# Nanobody variants against the UPF0342 protein Plano_0846

The target is Plano_0846, a UPF0342 family protein from Bacilli. The site is mostly helical, with a short loop, and mixes hydrophobic side chains with many glutamines and glutamates.

Target sequence: MTVNIYDDINKLESTFRSTDEFKKLEEAVAQVTADQEANELFKTFRDLQITLQQKQTQGEEITEEEMMNAQSTAQEAQQNEKILAMLEAEMGLSQMIEEVNRVLIKPVQSLYESM

Starting nanobody (VHH): QWQLVESGGGLVQAGGSLRLSCTASNFPVSLSFMGWYRQTAGNEREWVAFISLSGMTGYADSVKGRFTISRDNAKNTVYLQMNSLKPEDTAVYYCAAIVFRNGRRSYYWGQGTPVTVSS

Here is the predicted structure of the unmutated complex.
């Protein structure tokens, strides 16, 4: 029998879907998706993040009005319970994914460190 | 690319305090999770603290009770108040904006501010 990492990966995916972190994100996404106002606000919030990131990368300045609008949108998002739950769930889930990656990389790093 | 500028670092005696500042240009600090990280020579950056959009905070165990992260949206600035400093807190401190996309984190770093804690 050959070592089959993909069986373990499938088991890991199944376990991952059962975690509190994934279930919180799943529920939060469903709540935002079902609420048209929250969904539109979240899309606006994400589009602003992307747009301002692109302007920073391209060296473009934004106007004071654009900055104030982005701050206002962020404040609205902070007051939306469904969006907050989604952002918090994303933070928890992304930390778990980084931990899994760190575990997988560690044995490879150890090989090079013994040289 | 990012215009996150840290300041407030320097030399301080053990037991002393410093307040680090991170000011953003062209990006509201309230639009993302913000964090502080630190790095010693030859090591990966170590997480120190975060502040969420709602103002929820978290700290690494090594700094709990000594460090406090805060945000001033009017000044577009995030702070790290560091009290009861120890020589092991010596590092270059980096501010980061943290953006989540499709379950993955993207980090946007400042240039860093060095902190040296002498015994």
């Amino acid at each position: 029998m050959t070592v089959n990492i993909y069986d373990d990966i499938n088991k890991l995916e199944s376990t991952f879907r059962s975690t509190d972190e994934f279930k919180k994100l799943e529920e939060a996404v469903a709540q935002v998706t079902a609420d048209q106002e929250a969904n539109e606000l979240f899309k606006t919030f994400r589009d602003l993040q992307i747009t301002l990131q692109q302007k920073q990368t391209q060296g473009e300045e934004i106007t004071e009005e654009e900055m104030m609008n982005a701050q206002s949108t962020a404040q609205e998002a902070q007051q939306n319970e469904k969006i907050l739950a989604m952002l918090e769930a994303e933070m928890g889930l992304s930390q778990m994914i980084e931990e899994v990656n760190r575990v997988l990389i560690k044995p490879v790093q150890s090989l090079y460190e013994s040289m | 690319q990012w215009q996150l500028v840290e300041s407030g670092g320097g030399l301080v005696q053990a037991g002393g305090s410093l307040r680090l500042s991170c000011t953003a240009s062209n990006f509201p600090v309230s639009l993302s999770f913000m964090g502080w990280y630190r790095q010693t020579a030859g090591n990966e950056r170590e997480w120190v603290a975060f502040i969420s959009l709602s103002g929820m905070t978290g700290y690494a165990d090594s700094v709990k009770g000594r460090f406090t992260i805060s945000r001033d949206n009017a000044k577009n600035t995030v702070y790290l108040q560091m009290n009861s400093l120890k020589p092991e807190d010596t590092a270059v401190y980096y501010c980061a904006a943290i953006v989540f996309r499709n379950g993955r984190r993207s980090y946007y770093w400042g240039q860093g501010t060095p902190v040296t804690v002498s015994s």

Every structure and outcome here comes from prediction, with nothing measured. Numbering runs sequentially along each chain and follows no antibody scheme. All changes are in the binder, and each trial is compared with the working design, the best variant up to that point.

## Trial 1: tyrosine in place of Phe100

Tyrosine in place of Phe100, in CDR3, is predicted to be neutral and is not kept. Both rings rest against target Glu90 and Ser94, and tyrosine also reaches target Met91. Binder Arg101 gains contact with target Arg46, but binder Arg105 loses its hydrogen bonds to target Met91 and Ser94. The gains and losses may simply cancel.

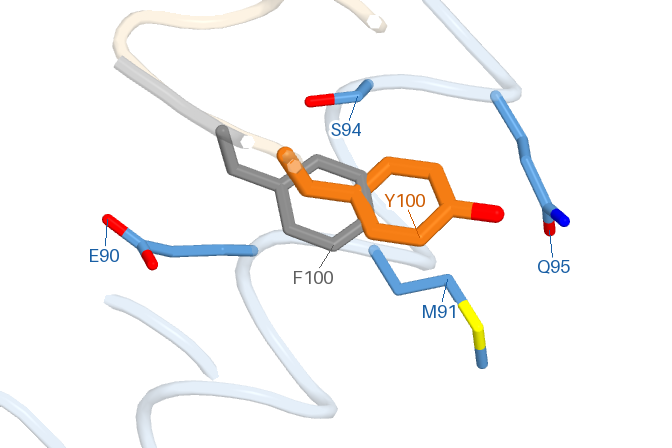
Tyrosine (orange) in place of Phe100 (gray), with target Glu90, Met91, Ser94 and Gln95 in blue. The close-ups each come from a single predicted structure, whose polar contacts are dashed; only those that persist from model to model count as bonds in the text.

## Trial 2: glycine in place of Asn26, arginine in place of Val99

With glycine at 26 in CDR1 and arginine at 99 in CDR3, the modelled interface deteriorates sharply. Asn26 lies against target Gln56, while Val99 only grazes target Gln49. The variant cannot be placed reliably, so its contacts are unknown, and this trial alone cannot separate the changes.

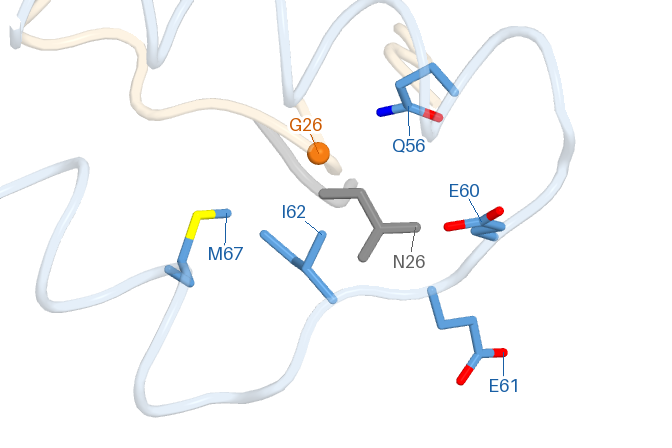
Glycine in place of Asn26, overlaid on the earlier pose, near target Gln56, Glu60 and Ile62.

## Trial 3: arginine in place of Val99

Arginine in place of Val99, now alone, is predicted to be strongly deleterious. Valine has little target contact to lose, yet no dependable pose remains. The likely problem is fitting a long, charged side chain where a compact one sits: a lightly contacting position does not necessarily have room to spare.

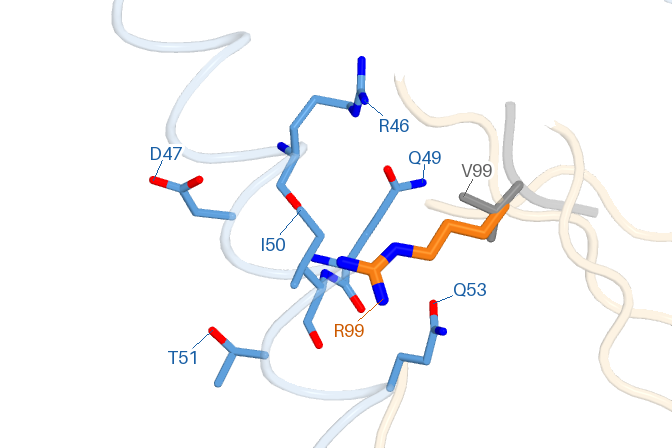
Arginine in place of Val99, overlaid on the earlier pose, near target Arg46, Gln49 and Gln53.

## Trial 4: leucine in place of Pro28, aspartate in place of Leu31

Leucine at 28 and aspartate at 31, both in CDR1, make the modelled interface deteriorate severely. Pro28 nestles against target Met67, Ala70 and Gln71. Leu31 meets target Phe45 and Ala74, and its backbone hydrogen bonds to target Gln49. The new pose is uncertain, but losing proline's rigidity or putting a charge on a hydrophobic patch could each be costly.

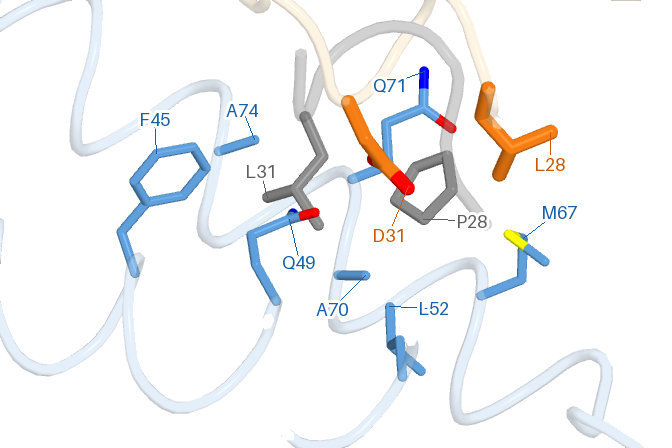
Aspartate in place of Leu31 and leucine in place of Pro28, with target Phe45, Met67, Ala70 and Ala74.

## Trial 5: glutamine in place of Ser30

Glutamine in place of Ser30, in CDR1, leaves the modelled interface essentially unchanged. Serine brushes target Gln71, Ala74 and Gln78, whereas the longer glutamine settles against that alanine. Such a small contact apparently adds little, and serine stays.

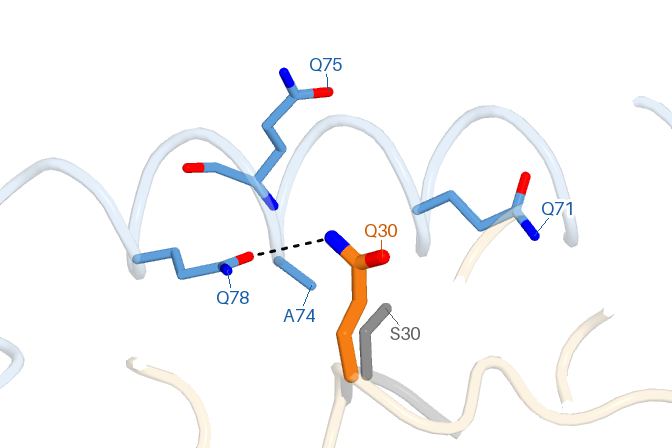
Glutamine in place of Ser30, with target Gln71, Ala74 and Gln78.

## Trial 6: glutamine in place of Leu53, tyrosine in place of Phe100

Glutamine at 53 in CDR2 together with tyrosine at 100 is predicted to be highly deleterious. Leu53 leans on target Phe45, with a backbone hydrogen bond to target Gln78, and the variant has no trustworthy pose to compare. Since Tyr100 alone is neutral, suspicion falls on the new glutamine, whose polar amide would cover an aromatic ring less well than leucine.

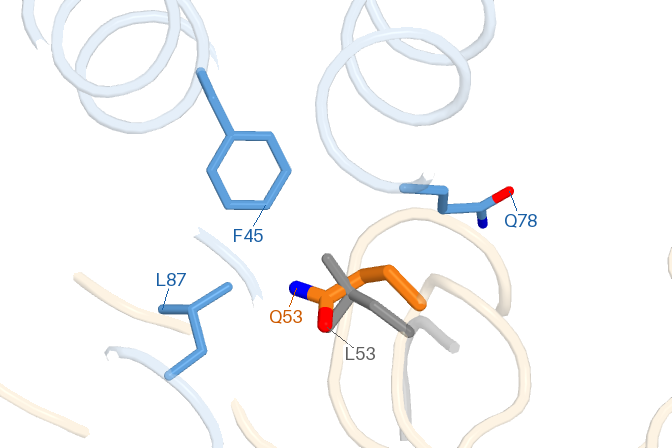
Glutamine in place of Leu53, with target Phe45, Gln78 and Leu87.

## Trial 7: glycine in place of Asn26, serine in place of Phe100

When glycine at 26 is paired with serine at 100, the modelled interface deteriorates greatly. The original side chains touch separate parts of the target, Gln56 for the asparagine and Glu90 and Ser94 for the ring. Trimming both plausibly removes too much contact surface, although the resulting pose is too uncertain to check.

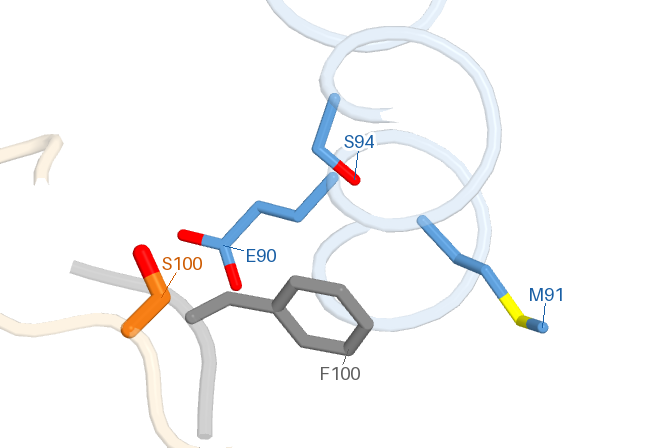
Serine in place of Phe100, overlaid on the earlier pose, with target Glu90, Met91 and Ser94.

## Trial 8: glycine in place of Asn26

By itself, glycine in place of Asn26 is predicted to be deleterious. It removes the side chain that meets target Gln56 and may loosen CDR1, and the binder's placement becomes unreliable. The loss is smaller than in trial 7, suggesting that serine at 100 does additional harm there.

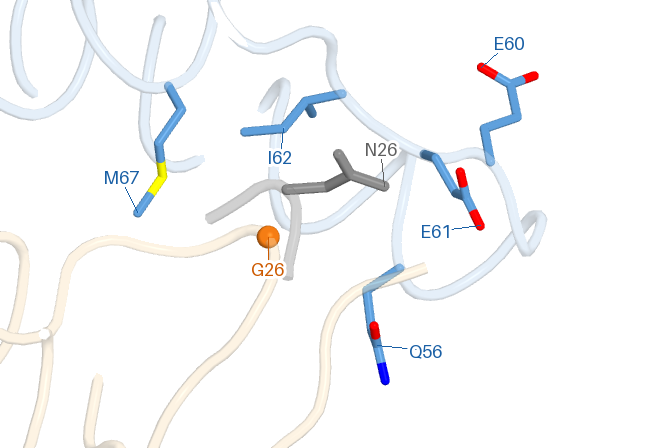
Glycine in place of Asn26, with target Gln56, Glu60, Ile62 and Met67.

## Trial 9: glycine in place of Asn26, arginine in place of Leu53

Combining glycine at 26 with arginine at 53 is predicted to be strongly deleterious. No clear pose emerges, but the loss exceeds that from glycine alone. As in trial 6, a reasonable inference is that target Phe45 is better served by leucine than by a polar partner.

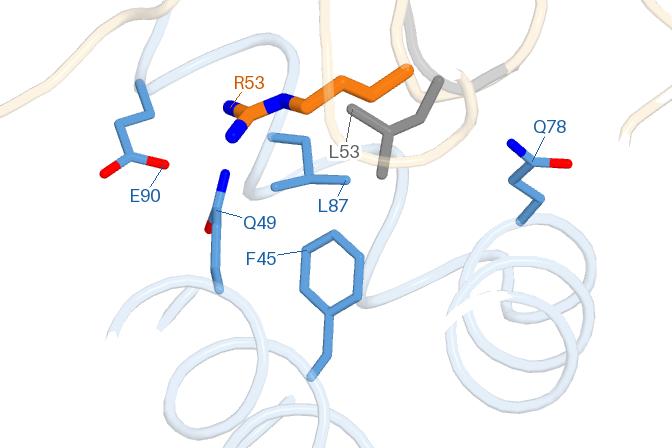
Arginine in place of Leu53, with target Phe45, Gln78, Leu87 and Glu90.

## Trial 10: glycine in place of Ser32, tyrosine in place of Arg105

With glycine at 32 in CDR1 and tyrosine at 105 in CDR3, the modelled interface deteriorates steeply. Ser32 only skims target Gln49, but Arg105 hydrogen bonds to target Ser94 and the Met91 backbone and forms a salt bridge with target Glu98. Tyrosine cannot supply that charge, making it the likelier culprit, though neither change is isolated and the new pose is unresolved.

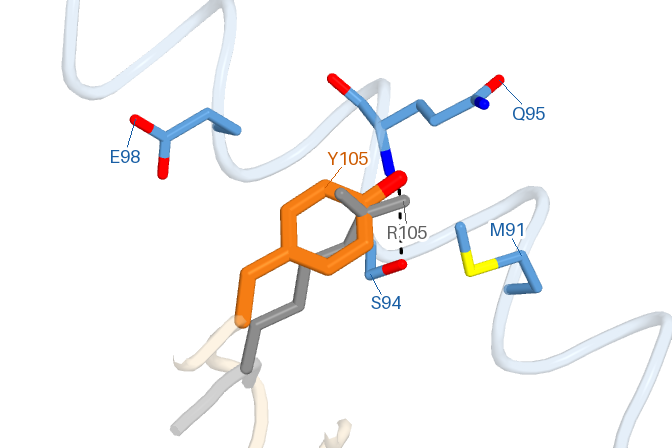
Tyrosine in place of Arg105, with target Met91, Ser94, Gln95 and Glu98.

## Trial 11: tyrosine in place of Pro28, glycine in place of Ser54

Tyrosine at 28 in CDR1 plus glycine at 54 in CDR2 is predicted to be severely deleterious. A large ring may not fit proline's spot beside target Met67 and Ala70, while glycine removes the side chain next to target Leu84. Without a credible pose, either explanation remains open.

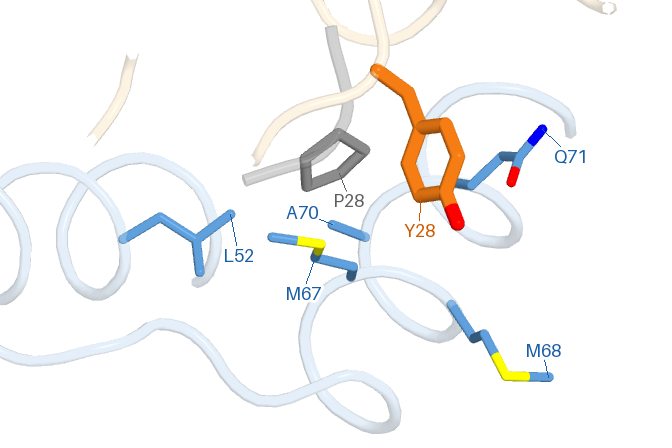
Tyrosine in place of Pro28, with target Met67, Ala70 and Gln71.

## Trial 12: leucine in place of Arg104

With leucine in place of Arg104, in CDR3, the modelled interface improves greatly. Arginine has no consistent partner, whereas leucine lies against target Ile97. Two branched aliphatic side chains can shield each other from water, which probably explains much of the gain. Elsewhere, binder Asn26 adds a hydrogen bond to the backbone of target Glu60. Leu104 joins the working design.

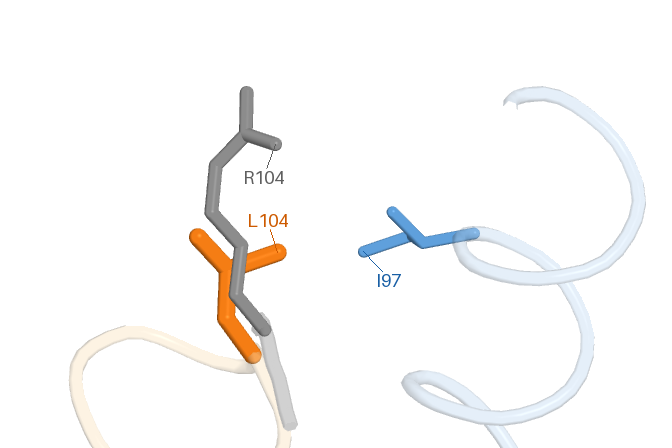
Leucine in place of Arg104, with target Ile97.

## Trial 13: leucine in place of Pro28, histidine in place of Ser106

Leucine at 28 in CDR1 and histidine at 106 in CDR3 are together predicted to be strongly deleterious. Leucine keeps proline's target partners, but histidine loses serine's faint contact with target Gln53. Binder Trp2 and Ser30 gain contacts, while binder Gln3 leaves target Gln56 and binder Asn26 loses hydrogen bonds to the backbones of target Glu60 and Ile62. This suggests an unfavorable shift around CDR1, which cannot be assigned to either change alone.

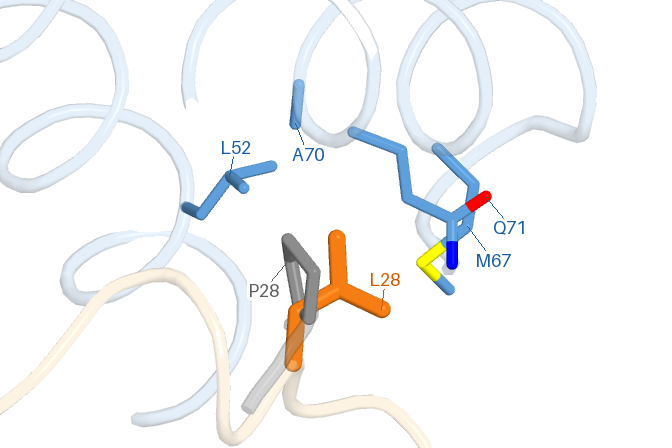
Leucine in place of Pro28, with target Leu52, Met67, Ala70 and Gln71.

## Trial 14: methionine in place of Phe27

Methionine in place of Phe27, in CDR1, makes the modelled interface deteriorate sharply. It preserves the contact with target Leu52 and adds target Gln53. However, binder Trp2 again takes over from Gln3 at target Gln56, and binder Asn26 loses the same hydrogen bonds to the target loop. Flexible methionine may support CDR1 less well than a more rigid side chain.

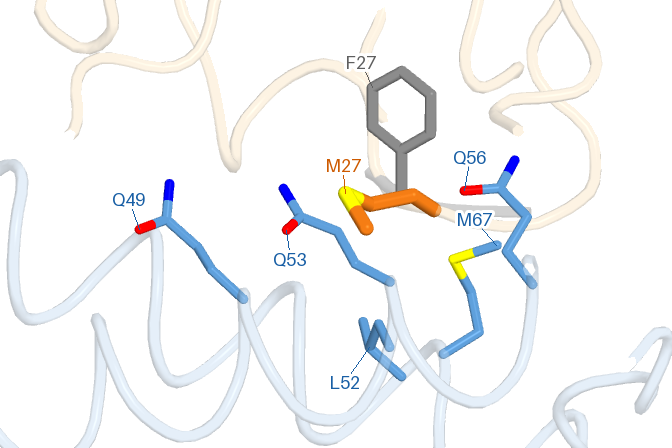
Methionine in place of Phe27, with target Leu52, Gln53 and Gln56.

## Trial 15: tyrosine in place of Leu53, leucine in place of Arg105

The pairing of tyrosine at 53 with leucine at 105 is predicted to be highly deleterious. Leu53 fits against target Phe45 and Leu87, where tyrosine may be too bulky. At 105, leucine can reproduce neither arginine's side-chain hydrogen bonds nor its salt bridge to target Glu98. The pose is poorly defined, and both changes could contribute.

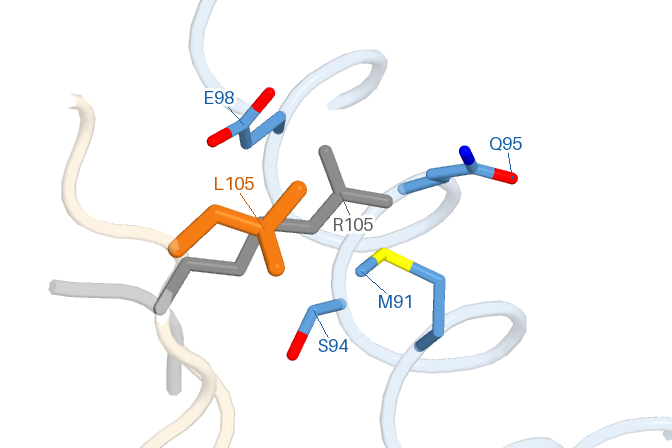
Leucine in place of Arg105, with target Met91, Ser94, Gln95 and Glu98.

## Trial 16: tyrosine in place of Ser54, arginine in place of Tyr107

Given tyrosine at 54 in CDR2 and arginine at 107 in CDR3, the modelled interface deteriorates severely. In the working design, Ser54 touches target Leu84 and hydrogen bonds to target Glu88, while Tyr107 hydrogen bonds to target Glu98. Arginine might seem a natural partner for glutamate, yet no convincing pose results. Crowding at 54 or loss of the ring at 107 may be responsible.

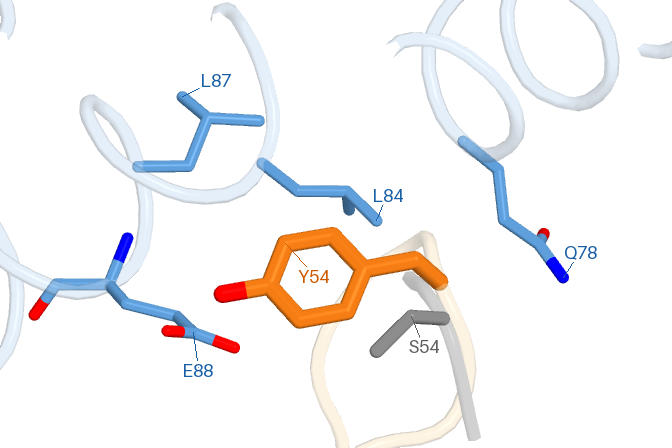
Tyrosine in place of Ser54, with target Leu84, Leu87 and Glu88.

## Trial 17: glycine in place of Asn26, serine in place of Tyr108

Glycine at 26 with serine at 108, in CDR3, is predicted to be beneficial, and both enter the working design. Glycine gives up asparagine's hydrogen bonds to the target loop and retains only glancing contacts. Tyr108 lies against target Gln53 and Gln56 and hydrogen bonds to the former, whereas serine bonds to both. Target Gln53 also gains a contact from binder Val99 and hydrogen bonds from binder Ser106.

The smaller residues may let CDR3 settle closer to the helix. Gly26 alone is deleterious in trial 8, before Leu104 is present, so its effect may depend on context, or Ser108 may outweigh its cost.

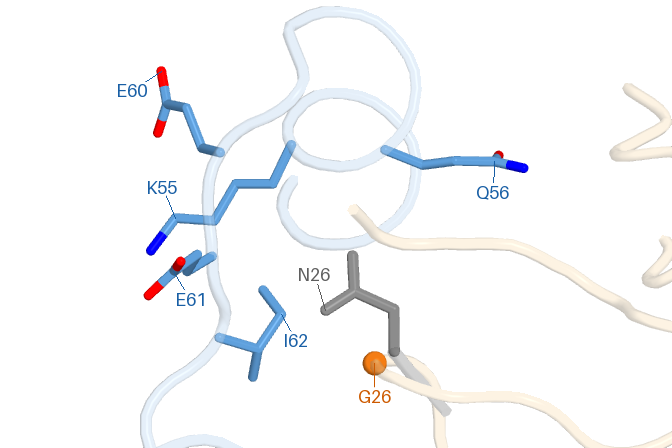
Glycine in place of Asn26, with target Lys55, Gln56, Glu60 and Ile62.

## Trial 18: valine in place of Phe27, leucine in place of Ser106

With valine at 27 and leucine at 106, the modelled interface improves, and both are carried forward. Valine keeps the contact with target Leu52, while leucine trades serine's hydrogen bonds to target Gln53 for packing against it. In the binder's framework, Gln1 reaches target Gly59, and Trp2 contacts target Leu52 and hydrogen bonds to its backbone.

In exchange, binder Pro28 leaves target Met67 and binder Ser108 loses its bond to target Gln53. Compact valine may make room for the N-terminus without methionine's flexibility, but the credit belongs to the pair.

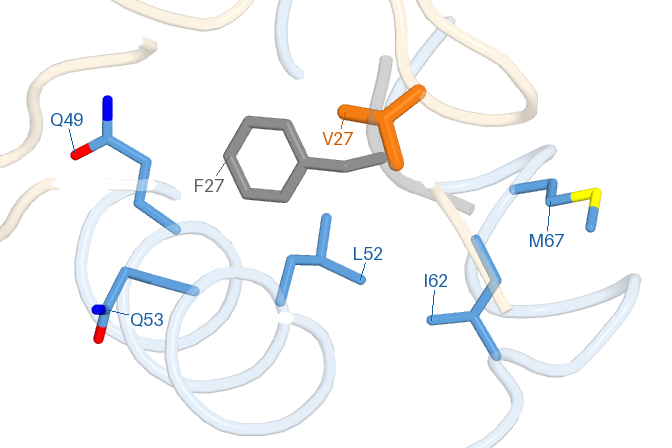
Valine in place of Phe27, with target Leu52, Gln53, Ile62 and Met67.

## Trial 19: asparagine in place of Ser54

Asparagine in place of Ser54 is predicted to be strongly deleterious, so serine stays. Both touch target Leu84, and the local contacts do not explain the loss. Farther away, binder Pro28 regains target Met67 while the new contacts of binder Gln1 and Trp2 disappear. The larger side chain may shift how the whole nanobody sits.

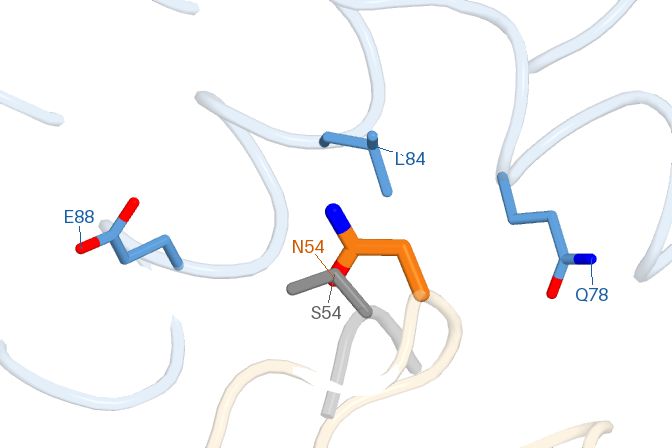
Asparagine in place of Ser54, with target Gln78, Leu84 and Glu88.

## The resulting design and what the target favors

The best design overall is the one from trial 18, carrying Gly26, Val27, Leu104, Leu106 and Ser108. Its interface is modelled with confidence and is predicted to be far better than the starting one.

Final sequence: QWQLVESGGGLVQAGGSLRLSCTASGVPVSLSFMGWYRQTAGNEREWVAFISLSGMTGYADSVKGRFTISRDNAKNTVYLQMNSLKPEDTAVYYCAAIVFRNGLRLYSWGQGTPVTVSS

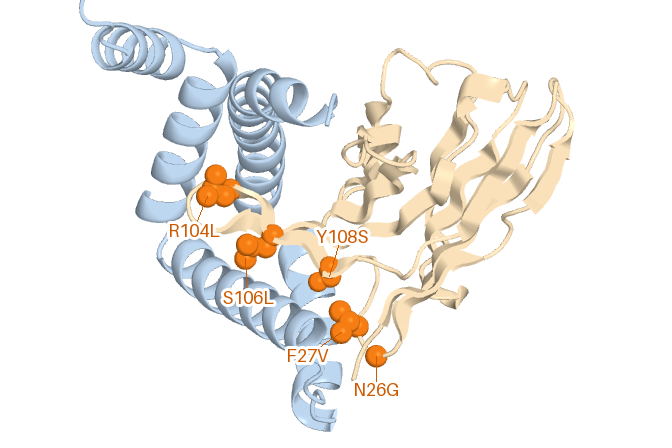
The final complex, with the target pale blue, the binder pale orange and side chains that differ from the start as orange spheres.

The predictions favor hydrophobic side chains of fitting size opposite the target's nonpolar patches. The clearest case is binder Leu104 against target Ile97. Binder Leu31 and Leu53 cover target Phe45, while binder Phe33, Phe50 and Phe100 gather around target Met91. Tyrosine is tolerated at 100 in the starting design.

Among polar contacts, the models favor keeping binder Arg105 and Tyr107 at target Glu98, although both are changed only in pairs. Along target Leu52, Gln53 and Gln56, they favor small residues at binder positions 26, 27 and 108, with leucine at 106 and room for Trp2. These are best treated as a combination.

The predictions argue against arginine at 99, methionine at 27, asparagine at 54 and glycine at 26 as a lone change to the start. With less certainty, because the evidence comes from paired changes, they also discourage replacing Pro28, putting a charge at 31, making 53 polar or removing the ring at 100.